The target is a CULT domain-containing protein from Colwelliaceae.

Target sequence: MEISELFITPQVNRKPFYDGDKGAPYKFKCPICRTKNVIPFEVMLHATWDWKENLDSDARKEIDLKFSLSPTGKSHEGGWTCINFIDCKSCASKLVSYIGFNEYYNSVYKLTEQGLAQVKT

Starting binder sequence: MEEEVREAVRELRRLLERGRVGELSYREMKRIAEAVAYLNALRNLRAYFMLPDALEAYKEHGGDKKLAVKLAKQIIAYYEGRDREFYEIVYSN

Folding the sequences together gives this model.
């Protein structure tokens, strides 16, 4: 697996949210075709649970390098690292996103968009 | 899906009661943990994110019986909504 340079700089996606909240969908424009993509919060969240185990060692190294991931496994803001593989609904480009989830106050969370790249085929 | 998860947790509880949870492989334990986590994620996101760490510890220690018991108790507590118990198990020896 080889991934592109990053299309975005880190930014907080939205206002804080709490346990029991529905969670806002992750919205982004495909960097290739500019079509808006919407991923429901639950889909995004569930897709990140096993990302390390679903990658071979070369793919894992590429992800670590391109997103500058910590050896500790923590996100850049000190929370949980979530890697999500996405096919653009319009052009079917294979994308990979790096999202940081951070509990920065008891039961209060924020989502930070840390990176977005294309999986080169 | 909910019925399959309920049956899986019931079986896990039975194994725990018999002292046999150590017989579950990492893969079997992970499958149960994932099913419970997917049902409960929005109710308790902290536990959702802590379970992968507990599973990784179990995988690294080759099915350690003490870790298996601890993980089984965490999964059951999470499924049953006993959040205080879930966190207390994290800090138990």
């Amino acid at each position: 697996m080889e991934i592109s340079e990053l299309f975005i700089t880190p930014q907080v996606n939205r206002k804080p949210f709490y346990d029991g909240d529905k969670g806002a969908p992750y919205k982004f424009k495909c960097p290739i075709c500019r079509t808006k993509n919407v991923i429901p919060f639950e889909v995004m969240l569930h897709a990140t649970w096993d990302w390390k185990e679903n990658l071979d060692s070369d793919a894992r190294k590429e992800i670590d390098l391109k997103f500058s991931l910590s050896p500790t496994g923590k996100s850049h803001e000190g929370g949980w690292t979530c890697i999500n593989f996405i096919d653009c609904k319009s052009c079917a480009s294979k994308l990979v996103s790096y999202i940081g989830f951070n509990e920065y106050y008891n039961s209060v969370y924020k989502l930070t968009e840390q990176g977005l790249a294309q999986v080169k085929t | 899906m909910e019925e399959e998860v309920r049956e899986a947790v019931r079986e896990l509880r039975r194994l725990l009661e018999r002292g046999r949870v150590g017989e579950l492989s990492y893969r079997e334990m992970k499958r149960i943990a994932e099913a419970v986590a997917y049902l409960n994620a929005l109710r308790n996101l902290r536990a959702y994110f802590m379970l992968p760490d507990a599973l990784e510890a179990y995988k690294e220690h080759g099915g350690d019986k003490k870790l298996a018991v601890k993980l089984a108790k965490q999964i059951i507590a999470y499924y049953e909504g006993r959040d205080r118990e879930f966190y207390e198990i994290v800090y138990s020896n």

None of these binders was made or assayed; all structures and binding effects are computed predictions.

The first design combined E34L, Y48K and L55I. The binder's Glu34, Tyr48 and Leu55 all lay against the target's Trp49. Glu34 also sat near the like charge of target Asp50, while Tyr48 rested on target Leu45 and hydrogen-bonded to its backbone. Bottom line on these edits: far poorer predicted binding. No reliable binding arrangement emerged. Trading an aromatic ring for a flexible, charged lysine may have hurt, but the three edits could not be separated.

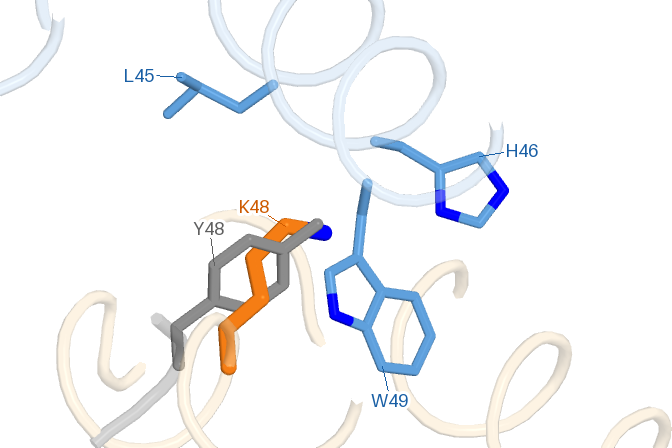
Y48K beside target Leu45, His46 and Trp49, with the old side chain gray, the new one orange and target residues blue. The close-ups each come from a single predicted structure, whose polar contacts are dashed; the discussion ignores those that don't recur across predictions.

The next design carried E34R, Y38H and P52L. Binder Glu34 and Pro52 touched target Trp49, and binder Tyr38 leaned on target His46. Summary for this trio: a large predicted improvement. Arg34 stayed on Trp49 and formed a salt bridge with target Asp50. His38 kept His46, reached Trp49 and hydrogen-bonded to Asp50, while Leu52 covered target Thr48 as well as Trp49. Turning repulsion into attraction probably helped, as might replacing a helical proline, though no edit could take sole credit. All three were carried forward in the new incumbent, the best design so far.

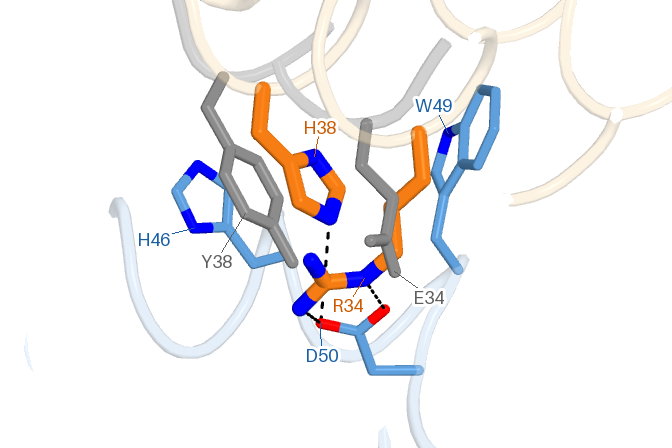
Y38H and E34R with target His46, Trp49 and Asp50.

N44D and L51I followed. Binder Asn44, in a loop, grazed target Asp19, and binder Leu51, in the third helix, lay on target Trp49. After these edits, the binder was predicted to hold the target much more loosely than the incumbent did. Ile51 still met Trp49, but Asp44 found no lasting partner, and binder Leu45 and Arg46 lost their backbone hydrogen bonds to Asp19. A new negative charge near Asp19 could have been responsible, as could isoleucine, whose branch close to the backbone suits helices less well.

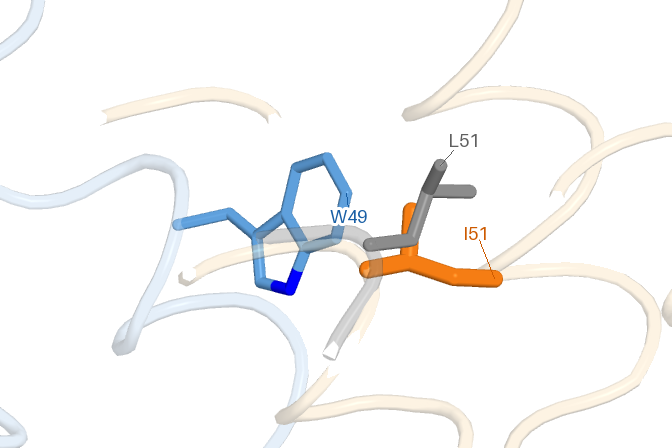
L51I next to target Trp49.

Another design paired N44S with Y48P, altering the binder's light touch on target Asp19 and the ring that spanned target Leu45 and Trp49. The modelled complex was likely far looser than with the incumbent. The binder had no dependable placement. Proline lacks both the aromatic ring and a backbone NH, so it plausibly removed packing and disturbed the helix, although the serine may have contributed.

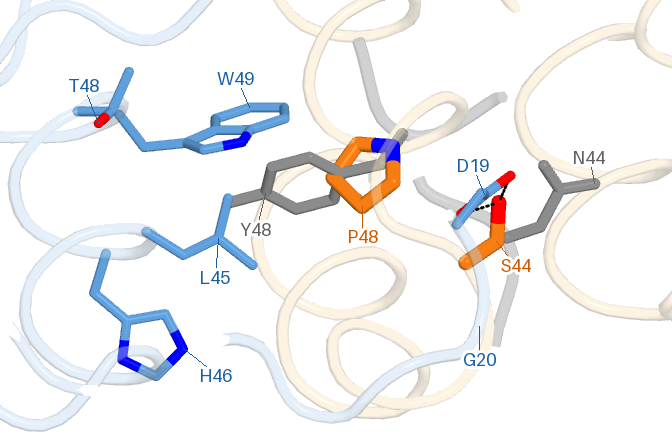
Y48P and N44S near target Asp19, Gly20, Leu45, His46, Thr48 and Trp49.

Y48Q and L51V then changed two binder residues that shared target Trp49, with Tyr48 also gripping target Leu45. Bottom line on the pair: poorer predicted binding. Gln48 lay against Trp49 and hydrogen-bonded to it but let go of Leu45, and Val51 only brushed Trp49. Binder His38 also lost its hold on target Trp49 and Asp50. The new hydrogen bond apparently could not repay the lost packing.

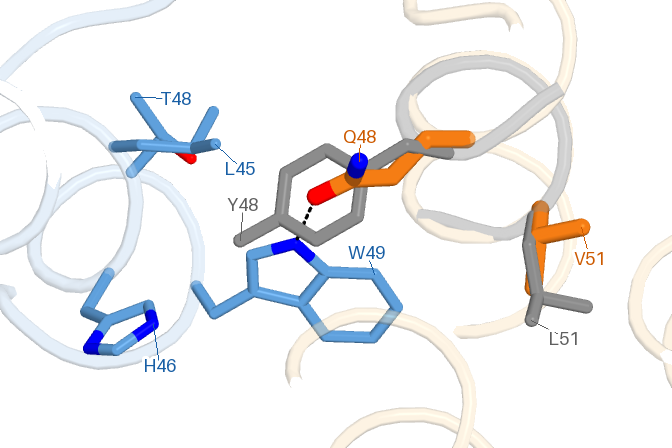
Y48Q and L51V with target Leu45, His46, Thr48 and Trp49.

L51N, on its own, put a polar side chain where the binder's leucine met target Trp49. Summary for L51N: a neutral change in predicted binding. Asn51 kept that contact, suggesting that the position did not strictly need a hydrophobic residue. Binder Leu45 lost its contacts with target Asp19, and binder His38 its hydrogen bond to target Asp50, at no evident cost. The incumbent stayed in place.

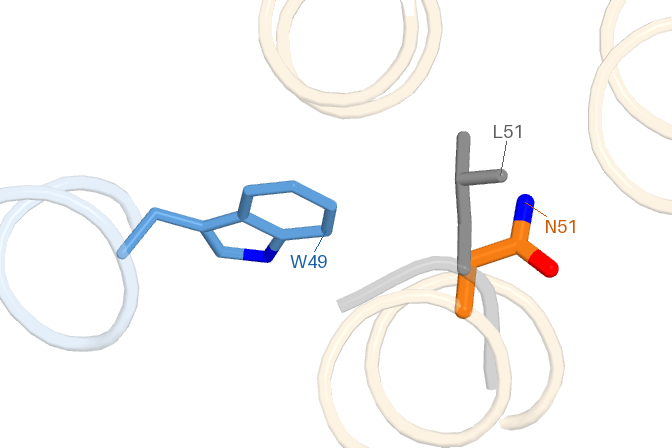
L51N against target Trp49.

K66R and Y79A altered the binder's fourth helix, where neither Lys66 nor Tyr79 made lasting contact with the target. After these edits, the binder was expected to hold on more tightly than the incumbent did. The new residues also stayed clear of the target. Elsewhere, binder Arg46 gained a hydrogen bond to target Ser107 and binder Tyr48 one to target Thr48, while binder His38 released target Trp49 and Asp50. The contacts did not clearly explain the gain, which may have been indirect. Both edits entered the incumbent.

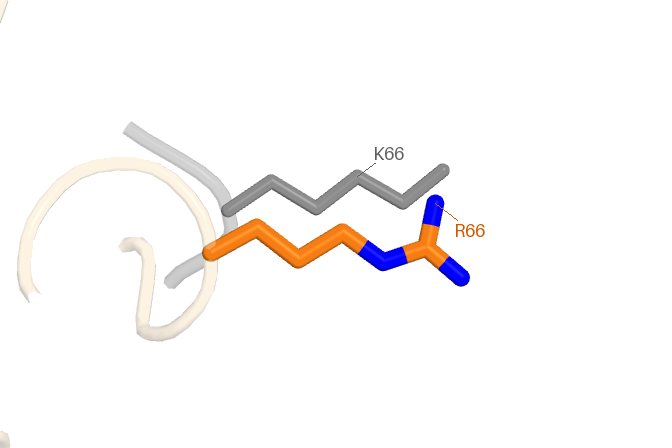
K66R, with no target residue near enough to be drawn.

Y48F and F49E addressed neighboring aromatics in the binder's third helix. Tyr48 contacted target Leu45, Thr48 and Trp49, while Phe49 nestled among target Leu45, Thr48, Trp80, Phe101 and Tyr109. The modelled complex bearing both edits was likely much looser than with the incumbent. No trustworthy docked structure was obtained. Burying a carboxylate in that largely nonpolar pocket would be costly, and phenylalanine lacks tyrosine's hydrogen-bonding hydroxyl, so either edit could have done harm.

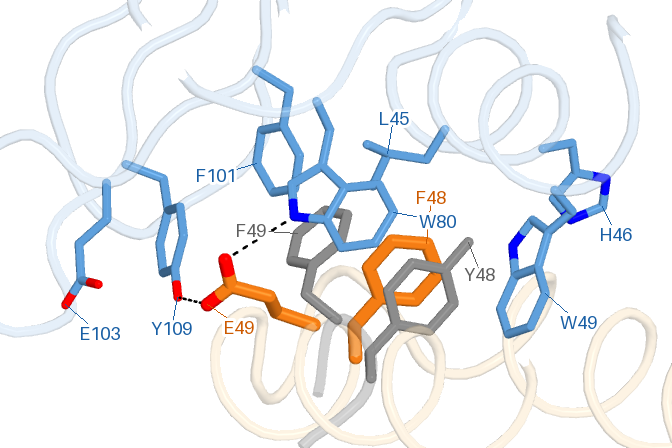
F49E and Y48F among target Leu45, His46, Trp49, Trp80, Phe101, Glu103 and Tyr109.

L51V returned alone, shortening the binder leucine that rested on target Trp49. Bottom line on L51V: much poorer predicted binding. Valine still reached Trp49, but binder Leu42 left target Lys22 and binder Leu45 left target Asp19. Since the Asp19 contacts had also vanished harmlessly with asparagine, they were an incomplete explanation. Shape offered a more consistent one: valine and isoleucine branch at the beta carbon, whereas leucine and asparagine branch farther out and may have fitted this site better.

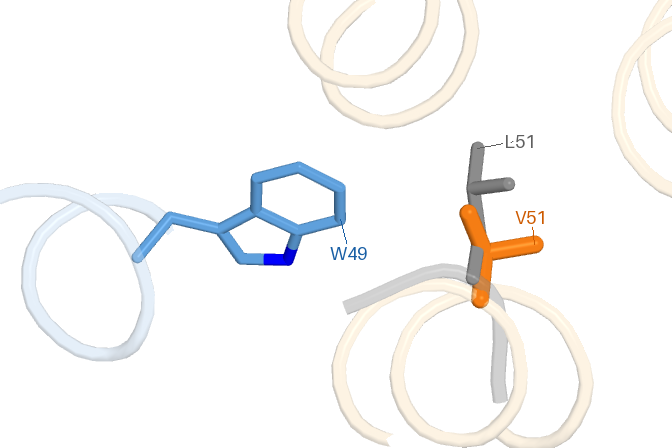
L51V beside target Trp49.

R34D reversed the charge of the binder arginine that lay on target Trp49 and paired with target Asp50. Summary for R34D: a major predicted setback. Asp34 still touched Trp49, but the salt bridge gave way to neighboring negative charges. This single edit supported the inference that charge mattered here, and that Arg34 had contributed to the earlier three-edit gain.

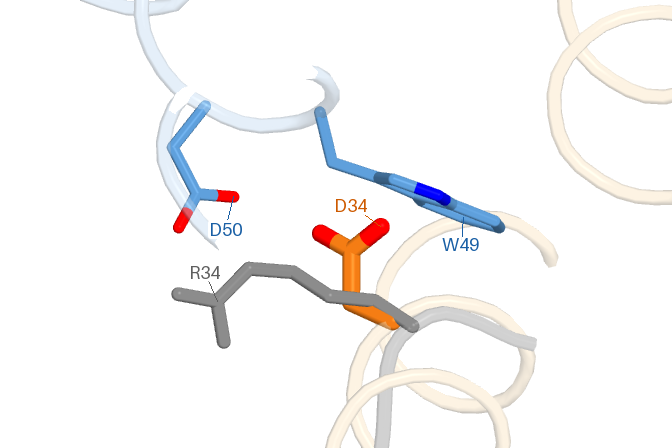
R34D with target Trp49 and Asp50.

A37Q and E56K came next. The binder's small Ala37 sat against target Trp49, and its Glu56 made glancing contact with target Lys52. After these edits, the binder was predicted to hold on far more loosely than the incumbent did. Gln37 left Trp49 and only skimmed target His46, while Lys56 settled on Trp49. Binder Ala33 and Ala41 lost target Trp49 and Leu45, respectively. Glutamine may have been too bulky for a close-fitting helix face, and lysine may have been unwelcome near Lys52; neither idea was examined alone.

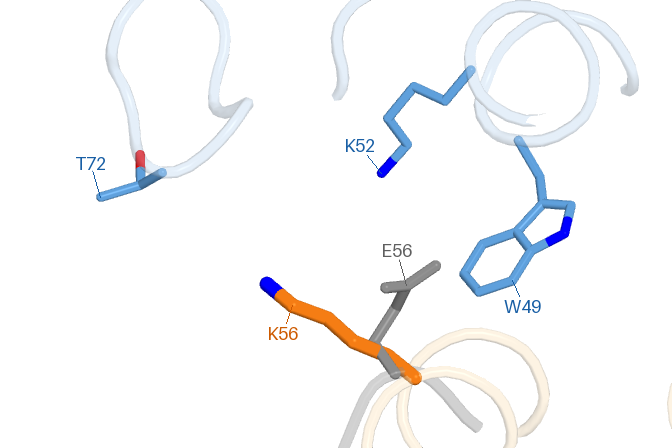
E56K near target Trp49, Lys52 and Thr72.

F49M swapped the binder's ring in the pocket of target Leu45, Thr48, Trp80, Phe101 and Tyr109 for a flexible nonpolar chain. The modelled complex bearing F49M was likely far looser than with the incumbent. Met49 retained Thr48, Trp80 and Phe101 but missed Leu45 and Tyr109. Hydrophobicity alone seemed insufficient, probably because a broad, rigid ring was needed to span the pocket.

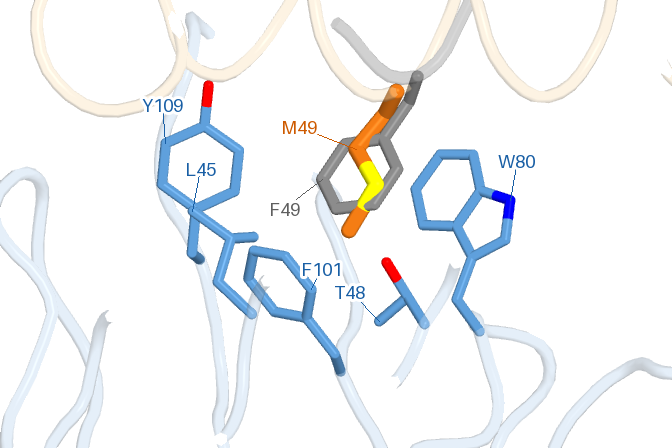
F49M among target Leu45, Thr48, Trp80, Phe101 and Tyr109.

Y48A trimmed to a methyl group the binder tyrosine that packed against target Leu45 and Trp49 and hydrogen-bonded to target Thr48 and the Leu45 backbone. Bottom line on Y48A: far poorer predicted binding. The binder could no longer be placed with confidence. Alanine is comfortable in helices and was the only edit, so the result pointed to the tyrosine side chain itself as an anchor.

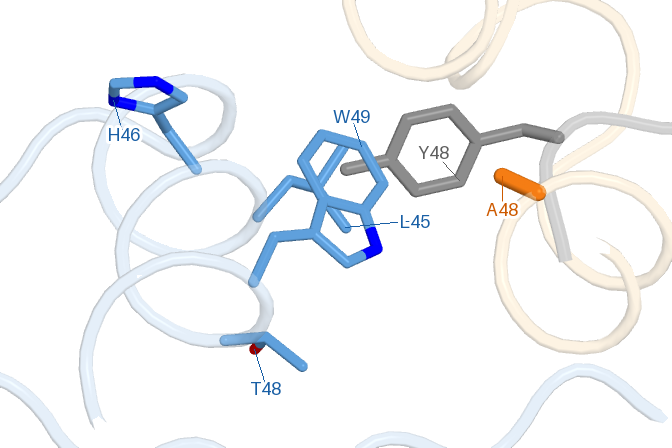
Y48A with target Leu45, His46, Thr48 and Trp49.

K30F replaced a lysine in the binder's second helix that by then only grazed target Trp49 and Glu53. Summary for K30F: a predicted improvement. Phe30 packed against both residues, probably covering more of the tryptophan than the mobile lysine had. The gain came even though binder Leu45 stopped packing on target Asp19 and binder Arg46 lost its bond to target Ser107. This design became the incumbent.

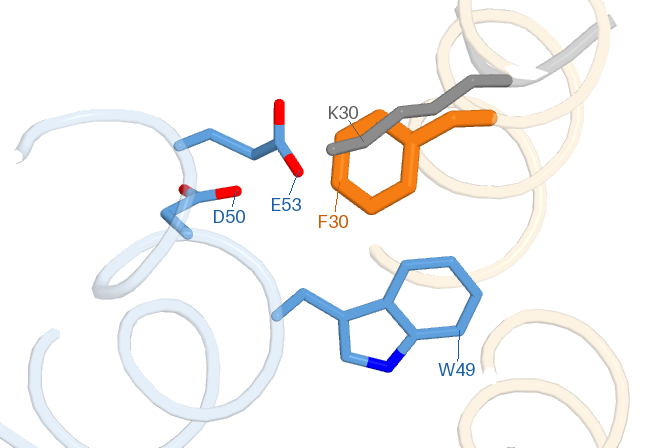
K30F beside target Trp49, Asp50 and Glu53.

F49M was then combined with L55M, changing the binder's pocket-filling phenylalanine and a leucine lying on target Trp49. After these edits, the binder was expected to hold on much more loosely than the incumbent did. Met55 kept Trp49, but Met49 again failed to reach target Leu45 and Tyr109. F49M had already been damaging alone and could have accounted for the result, leaving the effect of L55M unknown.

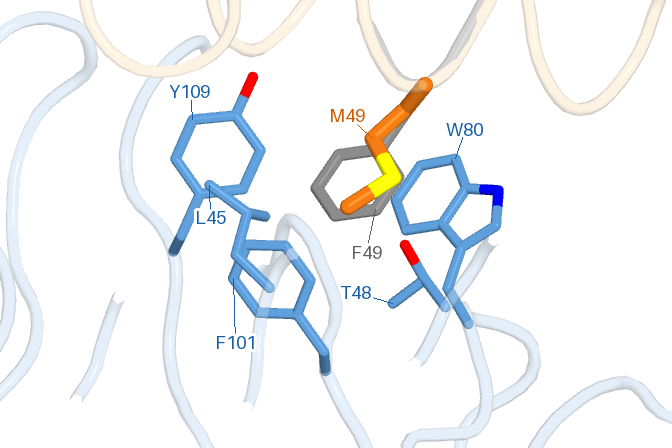
F49M with target Leu45, Thr48, Trp80, Phe101 and Tyr109.

Y48H, L52K and Y87F were applied together. Binder Tyr48 engaged target Leu45, Thr48 and Trp49, binder Leu52 covered the latter two, and binder Tyr87 had no persistent target contact. The modelled complex was likely far looser than with the incumbent. His48 packed on and hydrogen-bonded to Trp49 but gave up Leu45 and Thr48. Lys52 kept the leucine's partners, Phe87 stayed away, and binder Asp53 lost its salt bridge to target Lys74. The smaller ring may have fallen short much as glutamine had, though the added positive charge could also have mattered.

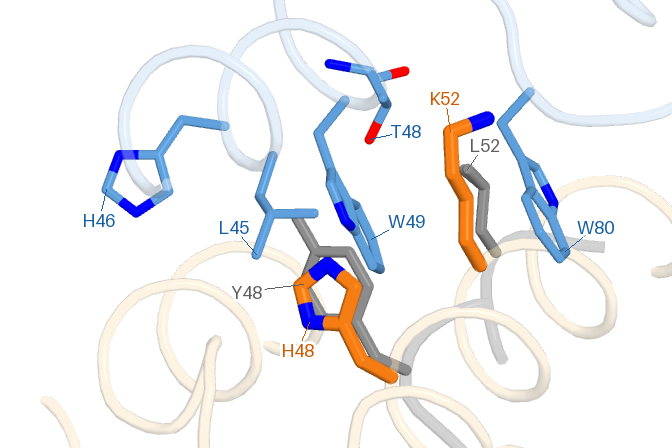
Y48H and L52K near target Leu45, His46, Thr48, Trp49 and Trp80.

The best design overall carried K30F, E34R, Y38H, P52L, K66R and Y79A. It had a confidently modelled interface and was predicted to bind far better than the starting binder.

Final binder sequence: MEEEVREAVRELRRLLERGRVGELSYREMFRIARAVAHLNALRNLRAYFMLLDALEAYKEHGGDKRLAVKLAKQIIAYAEGRDREFYEIVYSN

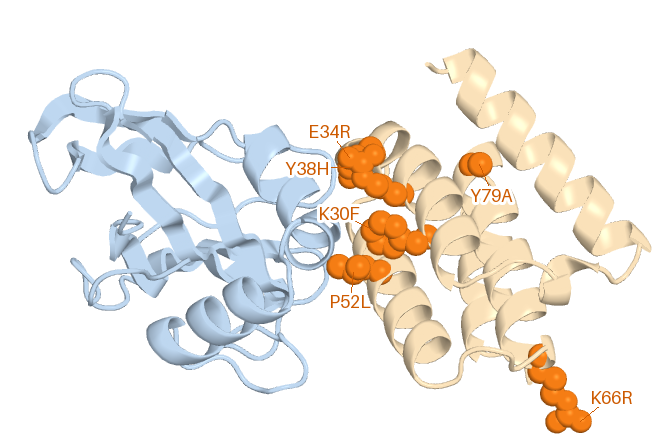
The final complex, with the target pale blue, the binder pale orange and side chains that differ from the start as orange spheres.

The predictions favored a binder whose second and third helices enclosed target Trp49, using Phe30, Ala33, Arg34, Ala37, Tyr48, Leu51, Leu52 and Leu55. Two binder aromatics appeared central: Tyr48, for packing and hydrogen bonding across target Leu45, Thr48 and Trp49, and Phe49, for filling the pocket lined by target Trp80, Phe101 and Tyr109. Binder position 30 preferred a ring to lysine, position 34 a positive charge facing target Asp50, and position 51 leucine or asparagine.

Around that core, binder His38 met target His46, and binder Asp53 and Glu56 paired with target Lys74 and Lys52, though their individual value was not isolated. The predictions argued against replacing Tyr48 or Phe49, placing an acid at binder position 34, or using beta-branched residues at 51. More tentatively, since the evidence came from combined edits, they favored keeping binder position 37 small and avoiding an acid at 44 or lysine at 52 and 56.